# Side-chain replacements in a nanobody against a pyridoxamine 5'-phosphate oxidase family protein

The target, a pyridoxamine 5'-phosphate oxidase family protein: MTNPWLSGPAPKKRLDRERLEERILNLLSSQNMCVLATAGPEGPLATPVRYFHLDFAVMFTAAPRSPKMRNLAADPRVSVGIFAPLVGQASSRGAQVFGQARTLSEDDPDFEHYWSAFRWQSDHVERALSLDEPPSGPLCVIEAERIVYTEHWLRREGFAPRQFWTRSGR

The starting nanobody, numbered sequentially along the chain: QVQLQESGGGLVQAGGSLRLSCAVSGISVSDTTSYWYRQAPGKQRELVAIISIYGSINYADSAKGRFTISRDNTKNTVYLQMDNLKPEDTAVYYCNAYADSEHYWGQGTQVTVSS

Co-folded model of the target and the binder:
């Protein structure tokens, strides 16, 4: 028995850029955990982290000497998996975000920019003793270079379930 | 050369409203993240509102529900609508635009809220 949501050829139609960006940003704002993929001296790691975002930048904090931070020190290339829970048939929705991680100290001129957005999204007691203070650990930022966005329900509107975004199209 | 100029400050009674404007030249506001900060006498400067390149908006807790940040790309101007003003809102208000790893500041506009 074939899955009726997946039988036949997938539609190939692309969303226009504005609609795709809206769907990606809706995904990013609706989730709070991701899987950070790093590679380096610790080997490949798939690390669950709480993330925050400012537009197409994904941010997190981490212990400075953790295995993922050792990998990033050797190779800043990352991918980030973000996904929504299944809610029905063929309801897969998620993104792979590709970019390079930058680790920012409080002295970095870009720190206040990203920290301001990080702080505003961090409304949980666990993350902040004060909204006016930066995190104690390094702030890691991934500006998306490209994103692969998947939403299987797009098939119902005649669109490809997998969509592609690049920063260069900006 | 990027320049920011605030206007719209002044003296207003508590419960009143003001609209601040930040006119930007030398760069398109559509390519910046824009902020409003304020600084009361003897206090540290604090962030009030942010609007990102893609239109994501955030407010300080003290501003939520009373202040609205917006942007008009055709006039290259960022706004802060301030409603239900309180004496505690008395401060110099600064706009800031962030692009290309640079922050650009205006000179500030005084807002005074009388009881």
């Amino acid at each position: 028995m074939t899955n009726p949501w997946l039988s036949g050829p997938a539609p190939k139609k692309r969303l226009d850029r504005e609609r795709l960006e809206e769907r990606i940003l809706n995904l990013l704002s609706s989730q709070n955990m991701c899987v950070l993929a790093t590679a380096g001296p610790e080997g490949p790691l798939a690390t669950p982290v709480r993330y925050f975002h400012l537009d197409f930048a994904v941010m997190f904090t981490a212990a400075p000497r953790s295995p993922k931070m050792r990998n990033l020190a050797a190779d800043p290339r990352v991918s980030v998996g973000i996904f929504a829970p299944l809610v029905g048939q063929a309801s897969s929705r998620g993104a792979q975000v590709f970019g390079q991680a930058r680790t920012l100290s409080e002295d970095d001129p870009d720190f206040e920019h990203y920290w301001s957005a990080f702080r505003w999204q961090s409304d949980h007691v666990e993350r902040a003793l004060s909204l006016d203070e930066p995190p104690s650990g390094p702030l890691c930022v991934i500006e998306a270079e490209r994103i692969v966005y998947t939403e299987h329900w797009l098939r119902r509107e005649g669109f490809a379930p997998r969509q592609f975004w690049t920063r260069s199209g900006r | 050369q990027v320049q920011l100029q605030e206007s719209g400050g002044g003296l207003v009674q508590a419960g009143g409203s003001l609209r601040l404007s930040c006119a930007v030249s030398g760069i398109s506001v559509s390519d910046t993240t824009s902020y409003w900060y304020r600084q009361a006498p003897g206090k540290q400067r604090e962030l009030v509102a942010i609007i990102s390149i893609y239109g994501s908006i955030n407010y300080a807790d003290s501003a939520k529900g009373r202040f609205t940040i917006s942007r008009d790309n055709t006039k290259n101007t960022v706004y802060l609508q301030m409603d239900n003003l309180k004496p505690e809102d008395t401060a110099v208000y600064y706009c800031n635009a962030y692009a290309d790893s640079e922050h650009y500041w205006g000179q500030g506009t005084q807002v005074t809220v009388s009881s």

Every structure and binding outcome described here was predicted by computation, and none was measured.

Candidate 1. Y35D weakened the modelled interaction relative to the starting design, which served as the first reference. In the binder's CDR1, Y35 had formed a hydrogen bond with H113, on a target helix. With aspartate there, the model could not place the nanobody with confidence. The shorter side chain probably fell short of the histidine, and it brought negative charge toward an already acidic helix.

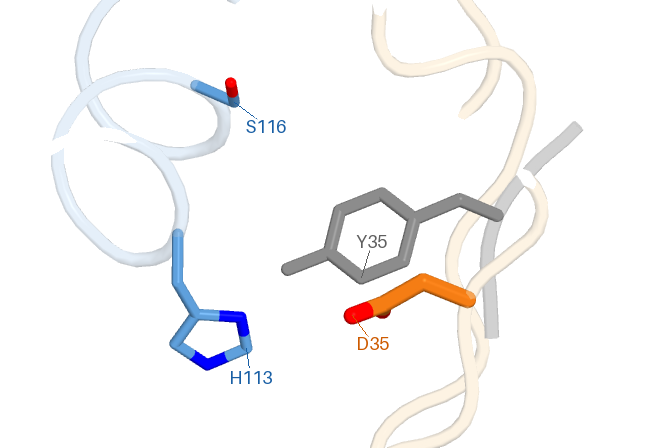
Y35D beside target H113 and S116, with the old side chain in gray, the new one in orange and target residues in blue. In every panel, a dashed line is a polar contact in that particular model; the text follows the consensus of the predictions, so the two can differ.

Candidate 2. With Y98T, in CDR3, the nanobody was far less likely to bind, by the model. The tyrosine had done two jobs, hydrogen bonding to target D110 and packing against target H113, and no reliable pose emerged without it. Threonine also has a hydroxyl, but holds it close to the backbone, presumably too far from D110.

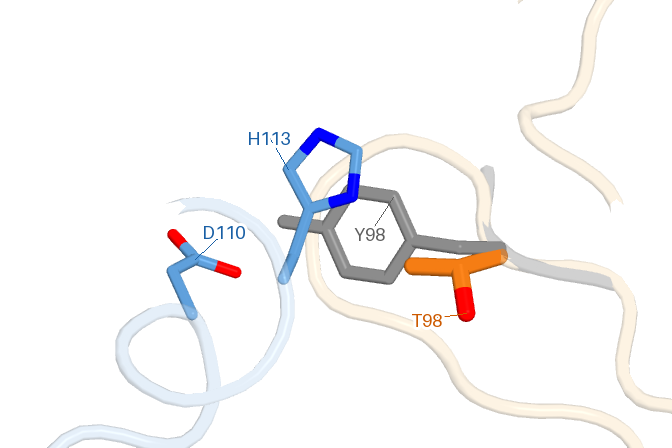
Y98T laid onto the earlier design's pose, with target D110 and H113.

Candidate 3. Y98N also made the modelled interaction much weaker. Once more the binding arrangement was uncertain, leaving no new contacts to interpret. Asparagine can donate hydrogen bonds, but it has neither the reach of tyrosine toward target D110 nor a ring to lay against H113. Polarity alone did not seem to be enough.

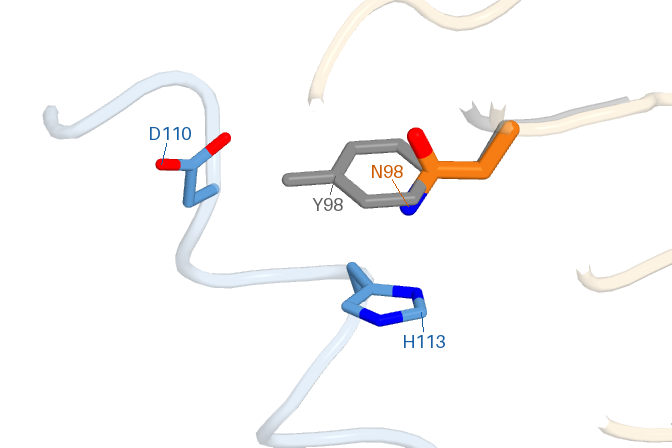
Y98N superimposed on the earlier design's pose, near target D110 and H113.

Candidate 4. Y59Q left the modelled interaction about the same. This CDR2 tyrosine had only grazed target W120, and the glutamine made no consistent contact. Elsewhere, the hydrogen bond from binder framework residue Y37 to target E112 disappeared, which suggests that it contributed little. The reference kept Y59.

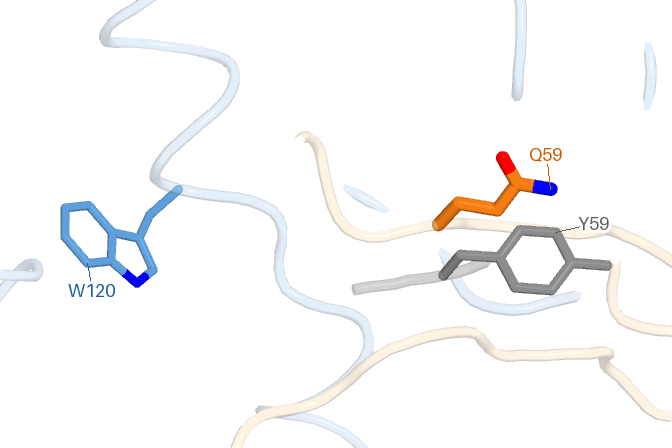
Y59Q shown with target W120.

Candidate 5. After S52H, binding was much less likely, by the model. The small CDR2 serine had hydrogen bonded to D55 in a target loop, while the histidine version had no dependable pose. The neighbouring binder residues I53 and Y54 also engaged D55, through backbone hydrogen bonds, so a bulky ring may have crowded a close fit involving all three.

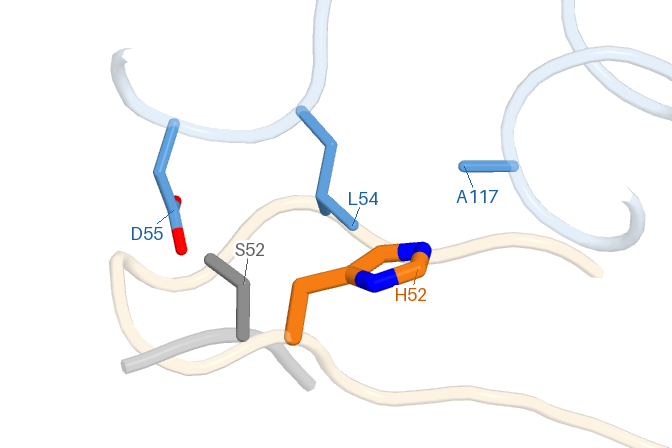
S52H with target L54, D55 and A117.

Candidate 6. S30Q made no appreciable difference to the modelled interaction. Neither serine nor glutamine at this CDR1 position stayed in contact with the target, so the longer side chain apparently had nothing to gain or disturb. The starting design remained the reference.

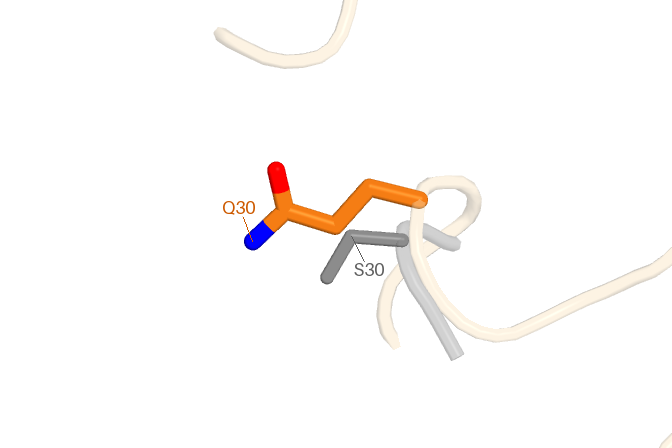
S30Q, with no target residue close enough to be drawn.

Candidate 7. The modelled interaction got weaker with Y54F. In CDR2, binder Y54 had packed against target E21, L25, D55, F56 and R170, and its side chain had hydrogen bonded to E21. Phenylalanine removes only the hydroxyl, yet the model no longer settled on a convincing pose. That points to the E21 bond as an important part of the tyrosine's role.

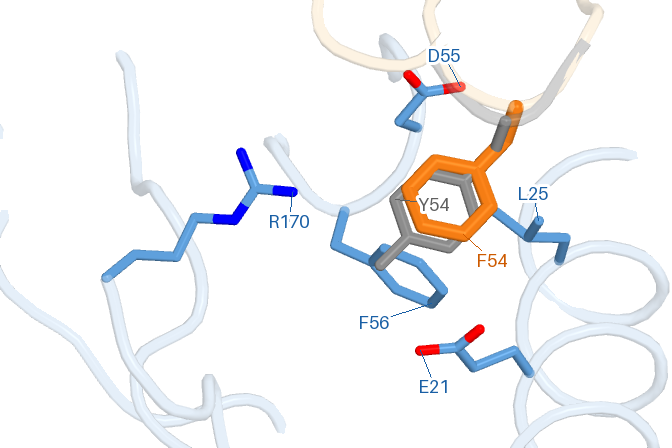
Y54F among target E21, L25, D55, F56 and R170.

Candidate 8. S56L strengthened the modelled interaction and became the new reference. The CDR2 serine had merely brushed target D55, whereas leucine packed against H53 and L54 on a target strand. A larger, hydrophobic side chain suits the face of a histidine ring and another leucine, and it probably helped by covering surface that serine had left unused.

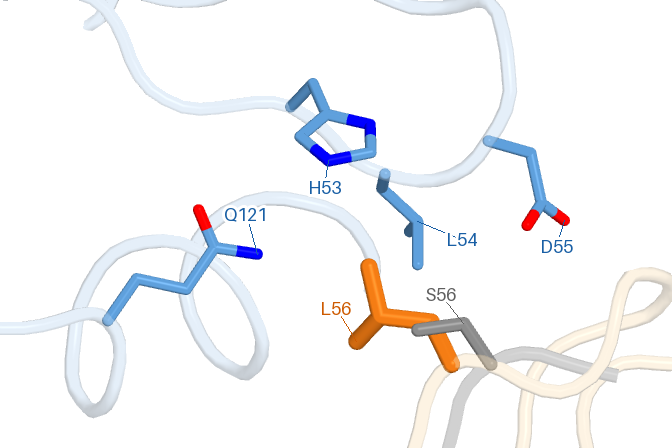
S56L with target H53, L54, D55 and Q121.

Candidate 9. T33E, made on the reference that now carried L56, left the nanobody far less likely to bind, by the model. The CDR1 threonine had packed against target H113, and the glutamate version could not be positioned reliably. A long, charged side chain may fit poorly in that spot, particularly on a target surface with several acidic residues of its own.

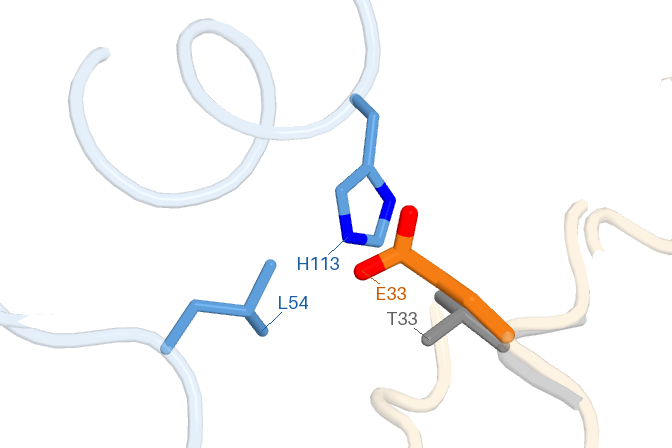
T33E laid onto the earlier design's pose, with target L54 and H113.

Candidate 10. H103Y made the modelled interaction stronger. Histidine at this CDR3 position had made only glancing contact with target H113. Tyrosine formed hydrogen bonds to the backbone of target P109 and to H113, and binder I50 gained packing against target S116. The longer ring, tipped with a hydroxyl, seems to have reached partners that histidine could not. This design, carrying both L56 and Y103, became the reference.

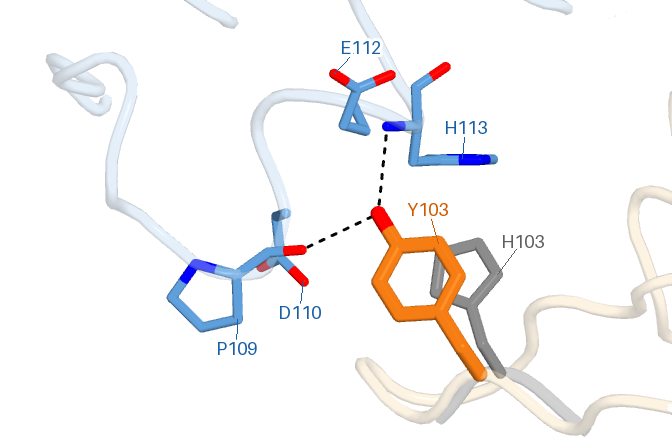
H103Y beside target P109, D110, E112 and H113.

Candidate 11. Y98M weakened the modelled interaction sharply. Methionine still packed against target H113 but could not keep the hydrogen bond to D110. Binder S101 lost its own bond to D110, although Y103 picked one up. Farther away, binder I50 left target S116, and binder N58 lost a hydrogen bond that the reference made to the backbone of target A117. A flexible, nonpolar chain apparently could not hold the interface as the tyrosine had.

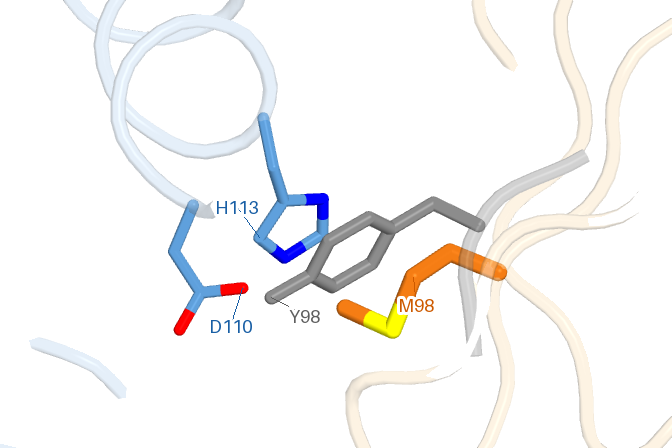
Y98M with target D110 and H113.

Candidate 12. By the model, Y103K was less likely to bind than the reference. Lysine traded the tyrosine's hydrogen bonds at target P109 and H113 for a salt bridge with E112, and binder Y37 regained its bond to E112. However, the binder's I50 and N58 lost their respective contacts with target S116 and A117. The charge pairing looked attractive but did not appear to repay these losses, perhaps because salt bridges near solvent often contribute little.

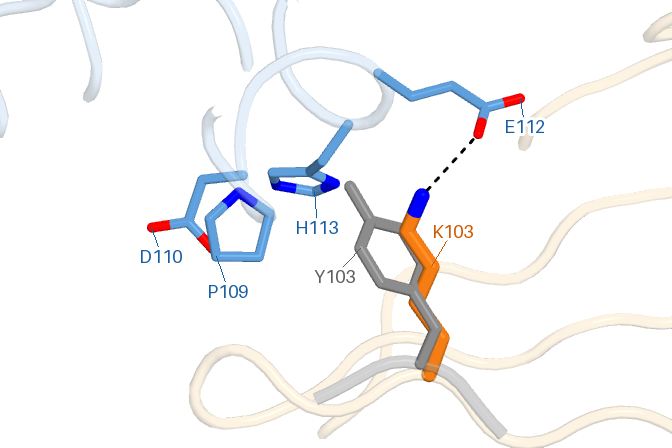
Y103K near target P109, D110, E112 and H113.

Candidate 13. Y98F gave a weaker modelled interaction, though the drop was smaller than with methionine. The ring still packed against target H113, but the hydrogen bond to D110 went with the hydroxyl. Binder I50 shifted its packing from target S116 to W120, and binder N58 lost its bond to A117. The comparison suggests that the aromatic ring supplied part of the value of Y98 and the hydroxyl supplied another part.

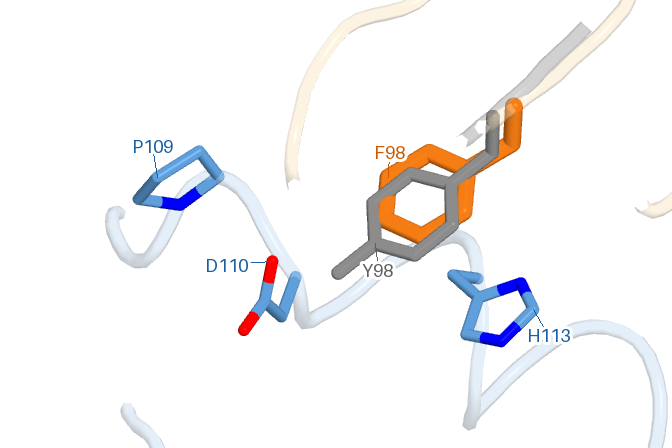
Y98F alongside target P109, D110 and H113.

Candidate 14. With Y103I, the modelled interaction got weaker. Isoleucine, whose side chain cannot form hydrogen bonds, made only marginal contact with target P109. As with lysine, the binder's I50 packing on S116 and N58 bond to A117 were lost too. Hydrophobic bulk was seemingly no substitute for a well-placed hydroxyl, and Y103 stayed in the reference.

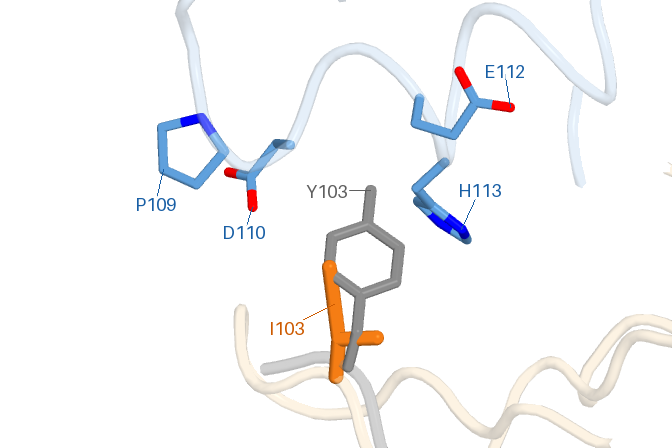
Y103I with target P109, D110, E112 and H113.

Candidate 15. Y98G made binding far less likely, by the model. Glycine left no side chain to bond with target D110 or pack against H113, and it may also have loosened CDR3. The predicted pose was unreliable, as it had been with threonine and asparagine, even though L56 and Y103 were now present.

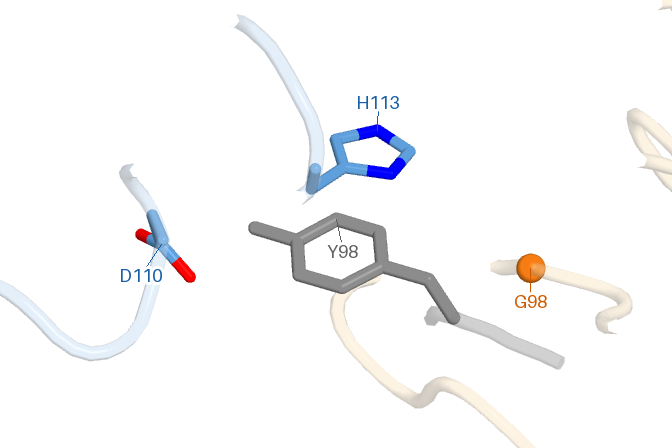
Y98G shown with target D110 and H113.

Candidate 16. The modelled interaction became much weaker with Y35A. In the reference, binder Y35 hydrogen bonded to target H113 and packed against S116, while alanine made no lasting contact. The binder also lost contacts from I50 to target S116, L56 to target H53 and N58 to target A117, regaining only the Y37 bond to E112. Together with the aspartate result, this suggests that the large tyrosine helped seat the nanobody against the helix.

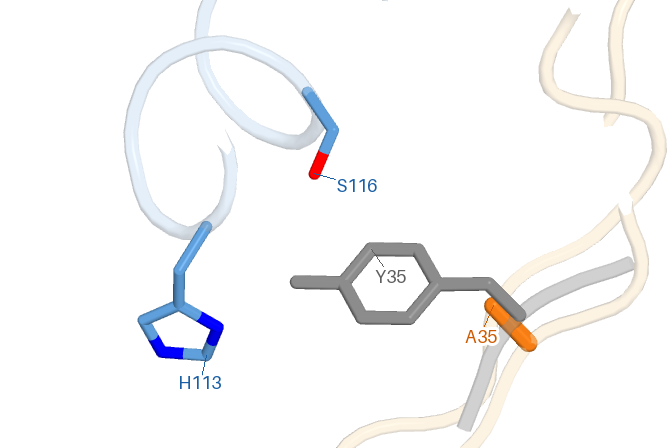
Y35A beside target H113 and S116.

The best design overall was candidate 10, which carried S56L+H103Y. Its modelled interaction was much stronger than that of the starting design, and its interface was predicted with moderate confidence.

Its sequence: QVQLQESGGGLVQAGGSLRLSCAVSGISVSDTTSYWYRQAPGKQRELVAIISIYGLINYADSAKGRFTISRDNTKNTVYLQMDNLKPEDTAVYYCNAYADSEYYWGQGTQVTVSS

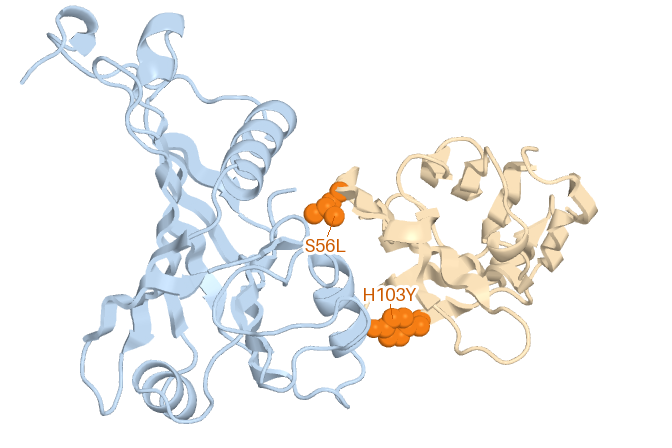
The whole final complex, with the target in pale blue, the binder in pale orange and the side chains that differ from the start as orange spheres.

On this target, the predictions favor a binder that surrounds H113 and its neighbours with tyrosines. Binder Y35 bonded to H113, Y98 packed against it while bonding to D110, and Y103 reached both H113 and the P109 backbone. Each appears to need a ring tipped with a hydroxyl, and Y98 outperformed all five alternatives tried. Compact T33 added packing on H113, and S101 gave D110 a second partner.

Around target D55, the predictions favor a small hydrogen-bonding residue at binder position 52, a tyrosine at 54 to reach target E21, and a hydrophobic side chain such as leucine at 56 to cover target H53 and L54. Binder L47, I50, N58 and A60 met the stretch from target S116 to W120, though replacements there went untested.

The model disfavored shrinking the interface tyrosines, removing the hydroxyl at 54 or 98, adding bulk at 52, and placing acidic residues at 33 or 35. A salt bridge to target E112 did not make up for losing Y103, and glutamine at the peripheral binder positions 30 and 59 brought no predicted gain.